Target, a MaoC family dehydratase N-terminal domain-containing protein from bacteria: MVDIEQLRRDWVGVEFHRADFAIEQEPVLAYAASCGDEDPRYADPSHPDFAAHPMYVGCLGNTREAMMPKEFPDLGPGRSIDGGKSVEVLAPIRVGDVLSGRAQIADIYAKTGRSGTMLFIVHRMNFYNQRDEHVATVDLRQIKAVGS
Starting binder, a 69-residue minibinder: GRKKAELEATMESVVFRVWEDGKLVQVTRFNGLIDFFFYLLSKFSEEKAKKILKSFVPNSFDEVMRRLQ

Co-folded model of the target and the binder:
């Protein structure tokens, strides 16, 4: 039996991991094509607003250590479903920046129906630049079947 | 300005959306995760395309790989 309120008390909003990411030109240019249209703000190093594409930022910090604390309990064998991924860029991220990615679980909640209980977990990485400014938030939403 | 991007994806439908300052400025659609993966392969090496796919849909990744075998 999963105790949702205890999981929330123990983990929601608690930073459990940090990692550094150097923003390099090759990946910035490579990811410029990710959205179909090549926007010069992501594709042209001479553009005055040249900056990292959100897709590149969304691929940072996708390690196991960044997703779950080691101490997080095993939720059992039920399947997980992707609920989507969002990237919010709060300030420009430029080649040469070094980002501190700081992982937390942003939310845990459940919905119970006739098929059982589904646990919703929002995995968040907050990114701060070398001037300690909050420049991006990346959320990955997981939906996990948990047994009764 | 502030920018937001979101990818919502199933085996049957992938939608990528971009907002700038709260205004929706881009919607790109694919006919599911396999279609999206072939798009990624057209733009990236196989290694990078897999990294992107796994980063955005980690729980669907193995199913996509299985169907391509």
């Amino acid at each position: 039996m999963v105790d949702i309120e205890q999981l929330r008390r123990d983990w929601v909003g608690v930073e459990f991991h940090r990692a550094d990411f150097a923003i390099e030109q090759e990946p910035v240019l490579a990811y410029a094509a990710s959205c179909g249209d090549e926007d010069p703000r992501y594709a042209d190093p001479s553009h005055p607003d040249f900056a990292a594409h959100p897709m590149y930022v969304g691929c940072l910090g996708n390690t196991r250590e960044a997703m779950m604390p080691k101490e997080f309990p095993d939720l059992g064998p039920g399947r997980s479903i992707d609920g989507g991924k969002s990237v919010e860029v709060l300030a420009p991220i430029r080649v040469g920046d070094v980002l501190s990615g700081r992982a937390q679980i942003a939310d845990i909640y459940a919905k119970t129906g006739r098929s059982g209980t589904m646990l919703f977990i929002v995995h968040r990485m907050n990114f701060y630049n070398q001037r300690d400014e909050h420049v991006a938030t990346v959320d990955l939403r997981q939906i996990k079947a948990v047994g009764s | 300005g502030r920018k937001k991007a979101e990818l919502e994806a199933t085996m049957e439908s992938v939608v990528f959306r971009v907002w700038e300052d709260g205004k929706l400025v881009q919607v790109t659609r694919f006919n599911g995760l396999i279609d999206f993966f072939f798009y990624l392969l057209s733009k990236f090496s196989e290694e990078k395309a897999k990294k992107i796919l796994k980063s955005f849909v980690p729980n669907s990744f193995d199913e996509v790989m299985r169907r391509l075998q």

Every structure, contact and binding outcome here was computed; none was measured in an experiment.

The site on the target combines two helical stretches, from Glu26 to Cys35 and around Met55 and Cys59, with a strand running from Ser80 to Val89 and a short strand at Leu140 to Gln142. It offers nonpolar patches, the aromatic ring of Tyr31, and charges of both signs, among them Glu26, Asp82, Arg41 and Arg141. In the starting model, the binder's first strand paired with the target's strand through backbone hydrogen bonds from Lys3, Ala5 and Leu7 to Val89, Val87 and Lys85. The binder's second helix, with Lys48, Ile52, Ser55 and Phe56, faced Tyr31, Met55 and Cys59, and the loop after it, residues 57 to 59, reached Asp82 and Leu140.

The first design carried L7Q + P58E, one mutation in the first strand and one in the loop after helix 2. Predicted affinity fell far below the start. Leu7 had paired with the target's Lys85 through its backbone; Gln7 lost that bond, though it gained a hydrogen bond to Tyr31 and touched Met55. Pro58 had rested against Leu140, while Glu58 held no steady contact. The whole binder shifted, and Glu6 lost its salt bridge with Arg141. The broken strand pairing may have cost more than the new bond returned, but the two mutations were not separated.

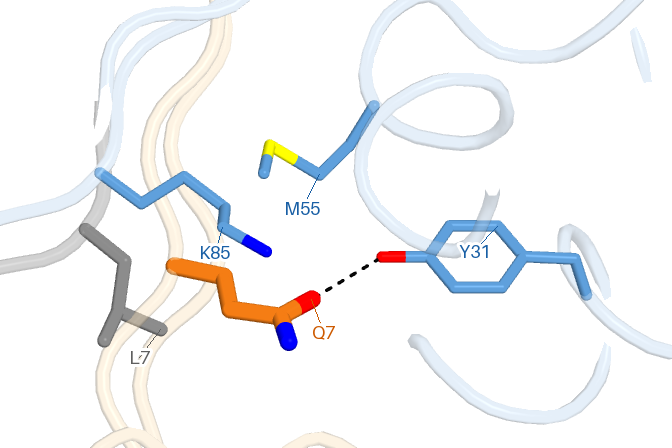
L7Q in close-up, with the old side chain in gray, the new one in orange and the target's Tyr31, Met55 and Lys85 in blue. These views use one predicted model apiece and draw its polar contacts as dashes; the description keeps to bonds found in a majority of the models.

K43Q + F56Y came next, again on the starting design, and predicted affinity dropped sharply. Residue 43, on helix 1, touched the target only lightly before and after. On helix 2, Phe56 had lain against Met55, Gly58, Cys59 and Lys85; Tyr56 kept Met55 and Lys85 and gained a hydrogen bond to the backbone of Met55. Phe44, Lys48 and Ile52 all lost contact with Tyr31. Tyrosine's polar hydroxyl may sit poorly in this largely nonpolar spot.

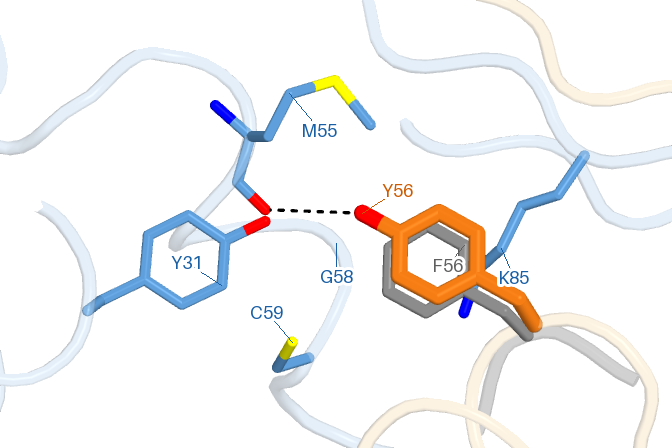
F56Y in close-up, with the target's Tyr31, Met55, Gly58, Cys59 and Lys85.

With F16M + V57P, predicted affinity fell, though less severely, and the start remained the best design so far. Phe16, on the second strand, had touched Met55; Met16 touched Cys35 and His53 as well. Pro57 kept Val57's contact with Asp82. Locally, then, nothing looked worse. The same three binder residues again lost Tyr31, which may have contributed.

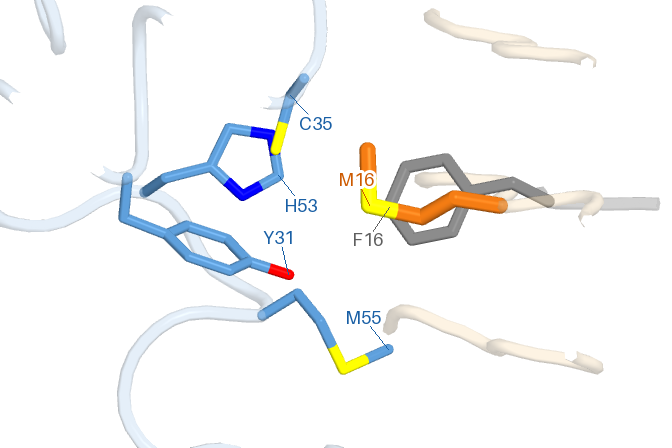
F16M in close-up, with the target's Tyr31, Cys35, His53 and Met55.

The K43F + N59K design followed, and its predicted affinity was far lower than the start's. Phe43 gained contact with Ala33 and Ser34. In the loop, Asn59 had touched Ser80, Ile81 and Asp82, with hydrogen bonds to Asp82 from both backbone and side chain. Lys59 kept the backbone bond and those neighbors, added Gln142, and lost the side-chain bond. These contacts do not explain so large a fall.

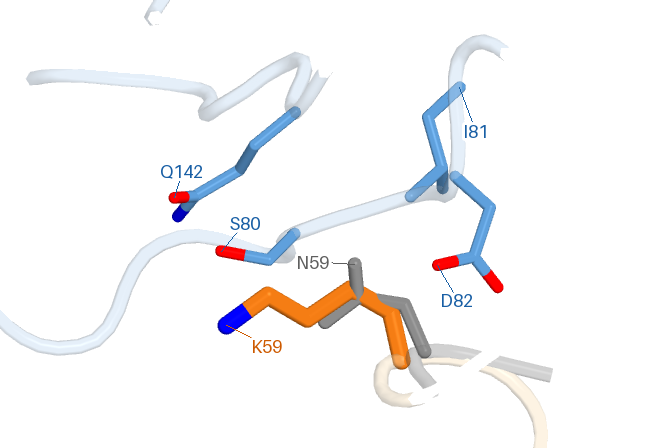
N59K in close-up, with the target's Ser80, Ile81, Asp82 and Gln142.

Next, F16Y + F56A shortened one aromatic side chain and added a hydroxyl to another. Predicted affinity fell far. Tyr16 only grazed Met55, and Ala56 made slight contact with Lys85 and Leu140 where Phe56 had covered four residues. Glu20 also lost its salt bridge with Arg41. Alanine is probably too small to fill position 56, though Tyr16 may share the blame.

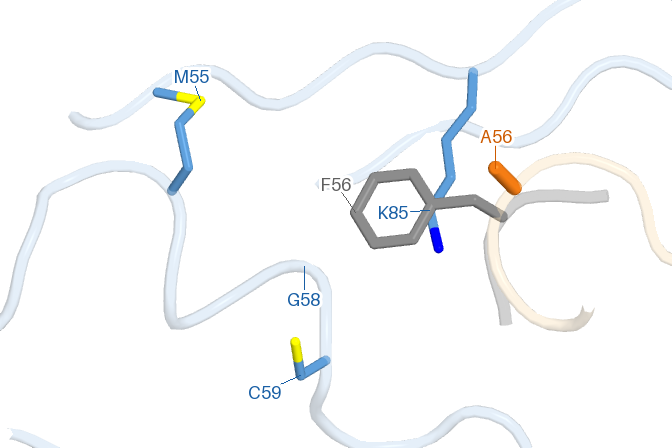
F56A in close-up, with the target's Met55, Gly58, Cys59 and Lys85.

A5K + F44M also brought a large fall in predicted affinity against the starting design. Ala5 had paired with Val87 through its backbone, and Phe44, in a loop, had rested against Tyr31 and Ser34. The model gave no reliable placement for the new complex, so its contacts cannot be read. A long, charged lysine in place of a small alanine may have disturbed the strand pairing.

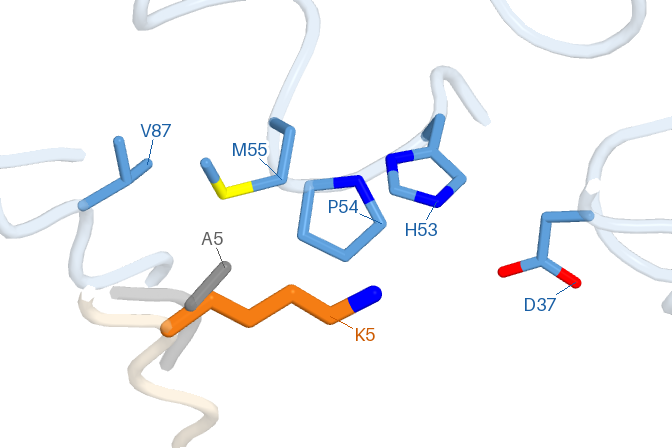
A5K in close-up, with the target's Asp37, His53, Pro54, Met55 and Val87.

K48R + V57I was chemically milder, keeping a positive charge at one position and a nonpolar side chain at the other. Even so, predicted affinity fell far. Lys48 had formed a salt bridge with Glu26 and touched Tyr31, while Val57 had touched Asp82. Once more the complex had no trustworthy placement, and the cause stays open.

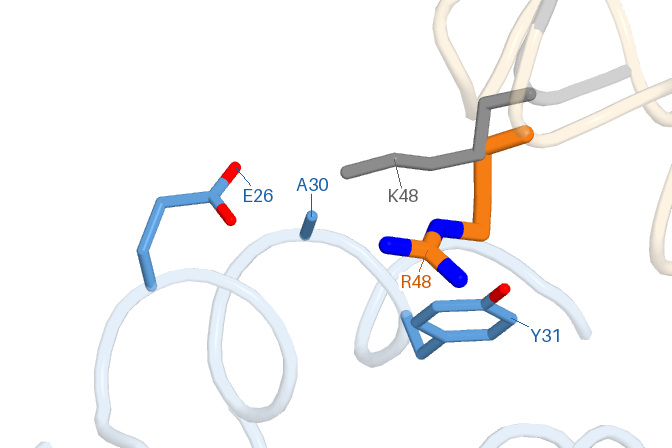
K48R laid onto the earlier design's pose, with the target's Glu26, Ala30 and Tyr31.

F56L was tested alone, still against the start. Predicted affinity rose, and this became the best design so far. Leu56 touched only Cys59, giving up Met55, Gly58 and Lys85. Elsewhere, Glu6 gained a hydrogen bond to Ser86, Gln26 met Asp37 and Tyr39 met Ser34, while Phe44 and Lys48 lost Tyr31. The gain belongs to this mutation; a smaller side chain that stays nonpolar may simply fit better here.

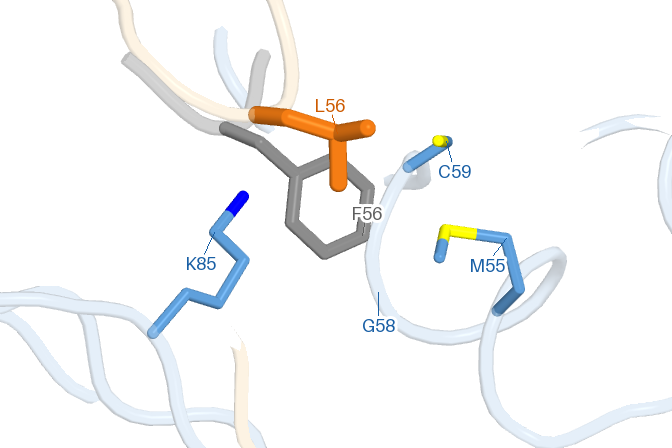
F56L in close-up, with the target's Met55, Gly58, Cys59 and Lys85.

On that Leu56 design, E20S + F44M was tried, and predicted affinity fell. Glu20, on the second strand, had bridged Arg41 despite lying near the like-charged Asp39; Ser20 touched nothing steadily. Phe44 now rested against Ala30 and Ser34, whereas Met44 met Ala30 only lightly. Losing the charge pair with Arg41 is a plausible cause, but the weaker contact at 44 could be another.

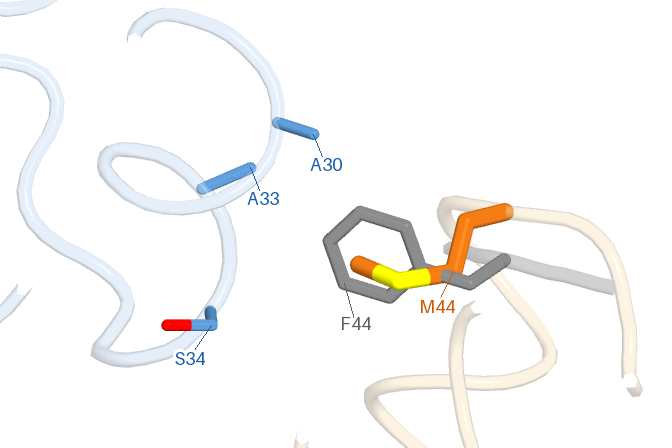
F44M in close-up, with the target's Ala30, Ala33 and Ser34.

F44L + L56N left predicted affinity far below the best design so far. Leu44 kept both of Phe44's contacts, Ala30 and Ser34. Asn56 lost Cys59 and made only slight contact with Lys85 and Leu140. Glu6 also lost its bond to Ser86. The polar asparagine probably suits the nonpolar surroundings of position 56 badly, although the pair was not split.

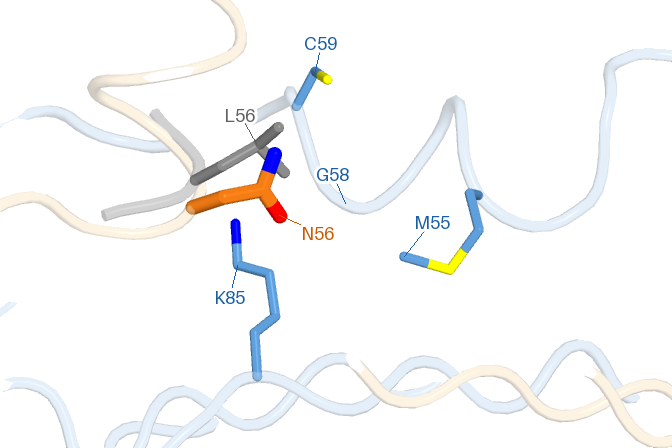
L56N in close-up, with the target's Met55, Gly58, Cys59 and Lys85.

P58A + N59F changed two neighboring loop residues, and predicted affinity rose, making this the best design so far. Ala58 exchanged Leu140 for Met67 and gained a backbone hydrogen bond to Asp82. Phe59 kept Ser80, Ile81, Asp82 and the backbone bond, lost the side-chain bond, and reached Leu140 and Gln142. Its large nonpolar ring may cover this patch better than asparagine, but neither mutation was tested alone.

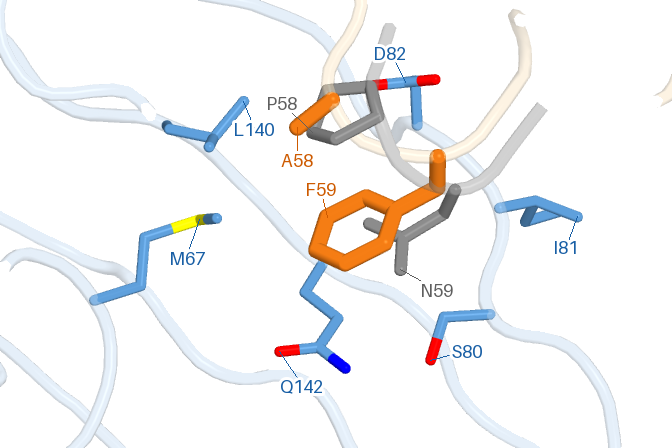
P58A + N59F in close-up, with the target's Met67, Ser80, Ile81, Asp82, Leu140 and Gln142.

Q26N + L56M was built on that design. Predicted affinity rose again, and the new pair was carried forward. Asn26, on the third strand, kept Gln26's contact with Asp37. Leu56 had touched Met55 and Cys59 and made a backbone hydrogen bond to Lys85; Met56 kept Cys59 and reached Tyr31 instead. Methionine's longer nonpolar chain may favor that reach, though the share owed to Asn26 is unknown.

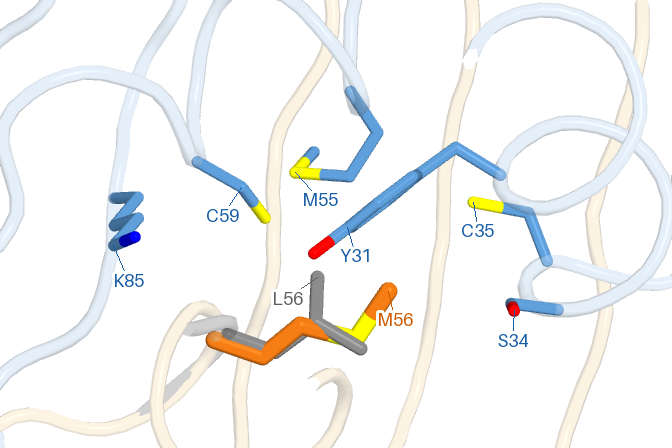
L56M in close-up, with the target's Tyr31, Ser34, Cys35, Met55, Cys59 and Lys85.

S55R + A58D left predicted affinity about level with the best design so far, which stayed in place. Arg55 lost Ser55's hydrogen bond to Tyr31 but touched that ring and kept Cys59. Asp58 gained a salt bridge with Lys85 and a hydrogen bond to Asn62, yet sat near the like-charged Asp82. Glu6 lost its bridge to Arg141. Gains and losses of charge pairing may have roughly cancelled.

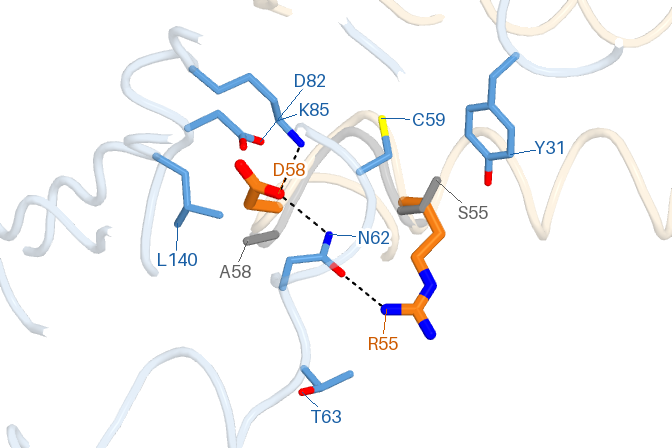
S55R + A58D in close-up, with the target's Tyr31, Cys59, Asn62, Thr63, Asp82, Lys85 and Leu140.

For Y39S + F59L, predicted affinity again barely moved, and neither mutation was kept. Tyr39, on helix 1, had hydrogen-bonded to the backbone of Ala33 and touched Ser34; Ser39 did neither, but Lys43 picked up a bond to Ala33's backbone. Leu59 held only Asp82 and Gln142 and lost the backbone bond. It remained nonpolar, which may have softened the loss.

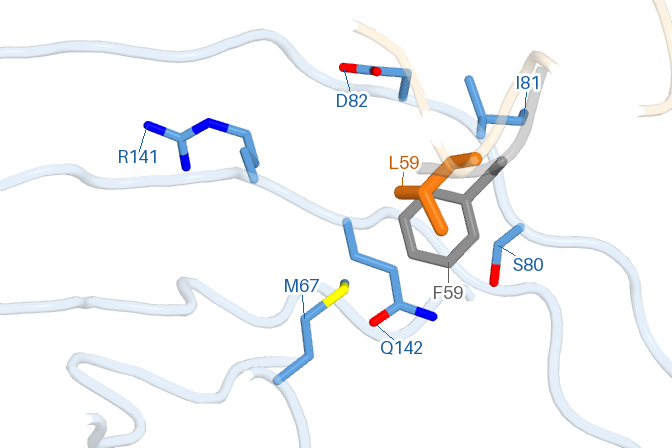
F59L in close-up, with the target's Met67, Ser80, Ile81, Asp82, Arg141 and Gln142.

K3L + K4R altered the first strand with no clear change in predicted affinity, so the earlier design stood. Leu3 kept the backbone pairing with Val89 and the contact with Tyr42, and it removed a positive charge from beside Arg41. Arg4 touched Glu88 more lightly than Lys4 had. The preserved strand pairing may explain why so little changed.

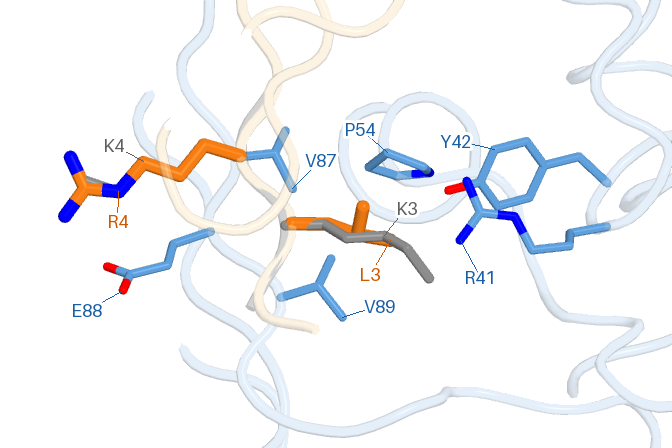
K3L + K4R in close-up, with the target's Arg41, Tyr42, Pro54, Val87, Glu88 and Val89.

F16W + T28W placed two large aromatic rings on neighboring parts of the site, and predicted affinity fell. Trp16 kept Cys35 and Met55 and added a hydrogen bond to Tyr31. Trp28 still touched Cys35 and Gly36 but lost Thr28's hydrogen bond to the backbone of Cys35. Asn26 lost Asp37, and Ile52 lost Tyr31. The extra bulk may have displaced these neighbors.

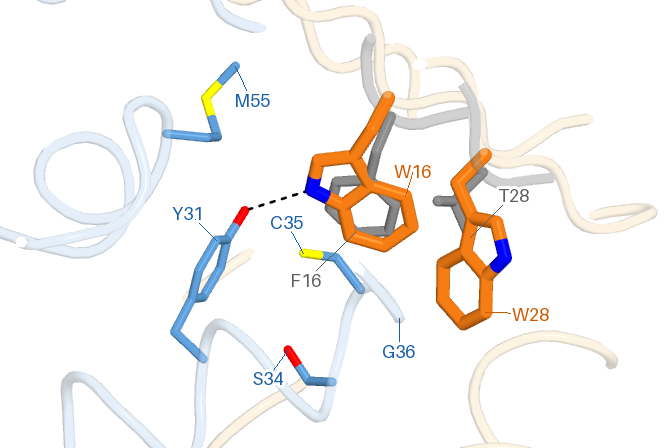
F16W + T28W in close-up, with the target's Tyr31, Ser34, Cys35, Gly36 and Met55.

R2N, tested alone, left predicted affinity about the same and was not carried forward. Arg2, near the start of the chain, had formed a salt bridge with Glu88; Asn2 rested against Leu90 instead. That bridge seems to add little to the prediction.

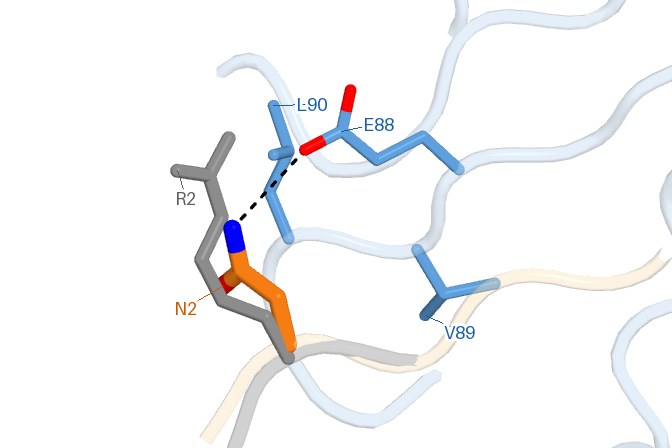
R2N in close-up, with the target's Glu88, Val89 and Leu90.

The overall best was therefore the design carrying Q26N + F56M + P58A + N59F, with predicted affinity far above the start: GRKKAELEATMESVVFRVWEDGKLVNVTRFNGLIDFFFYLLSKFSEEKAKKILKSMVAFSFDEVMRRLQ

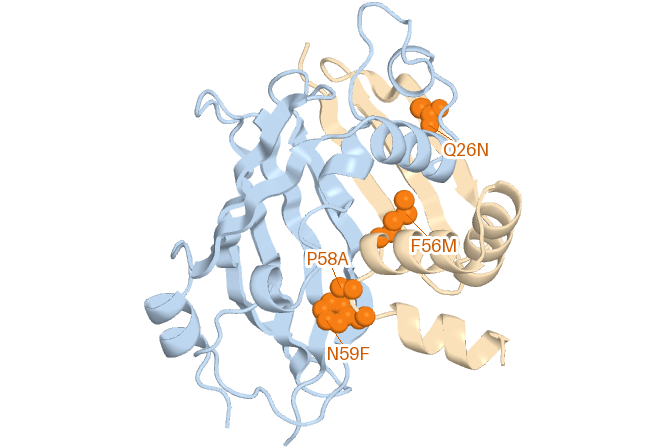
The whole final complex, with the target in pale blue, the binder in pale orange and the side chains that differ from the start as orange spheres.

For this target, the predictions favor a binder whose first strand pairs with Lys85, Val87 and Val89, with a small residue such as Ala5 and a nonpolar one such as Leu7 between its outer positions. Position 56, facing Cys59 and Tyr31, carries the clearest lesson: leucine improved on phenylalanine by itself, and methionine came with a further rise, while designs with tyrosine, alanine or asparagine there fell far. It appears to want a nonpolar, unbranched or lightly branched side chain of middling size. Beside Ser80, Ile81 and Asp82, a large nonpolar residue at 59 looks favorable, with a small one at 58, although the two arrived together. Phe16 and Phe44 are best left alone, since every design that replaced either one lost ground, always alongside another mutation. The same caution covers Lys48 opposite Glu26 and Glu20 opposite Arg41. Positions 2, 3 and 4 at the edge seem more tolerant. What the predictions advise against is polarity or too little bulk at 56, a long charged side chain at 5, and anything that disturbs the strand pairing.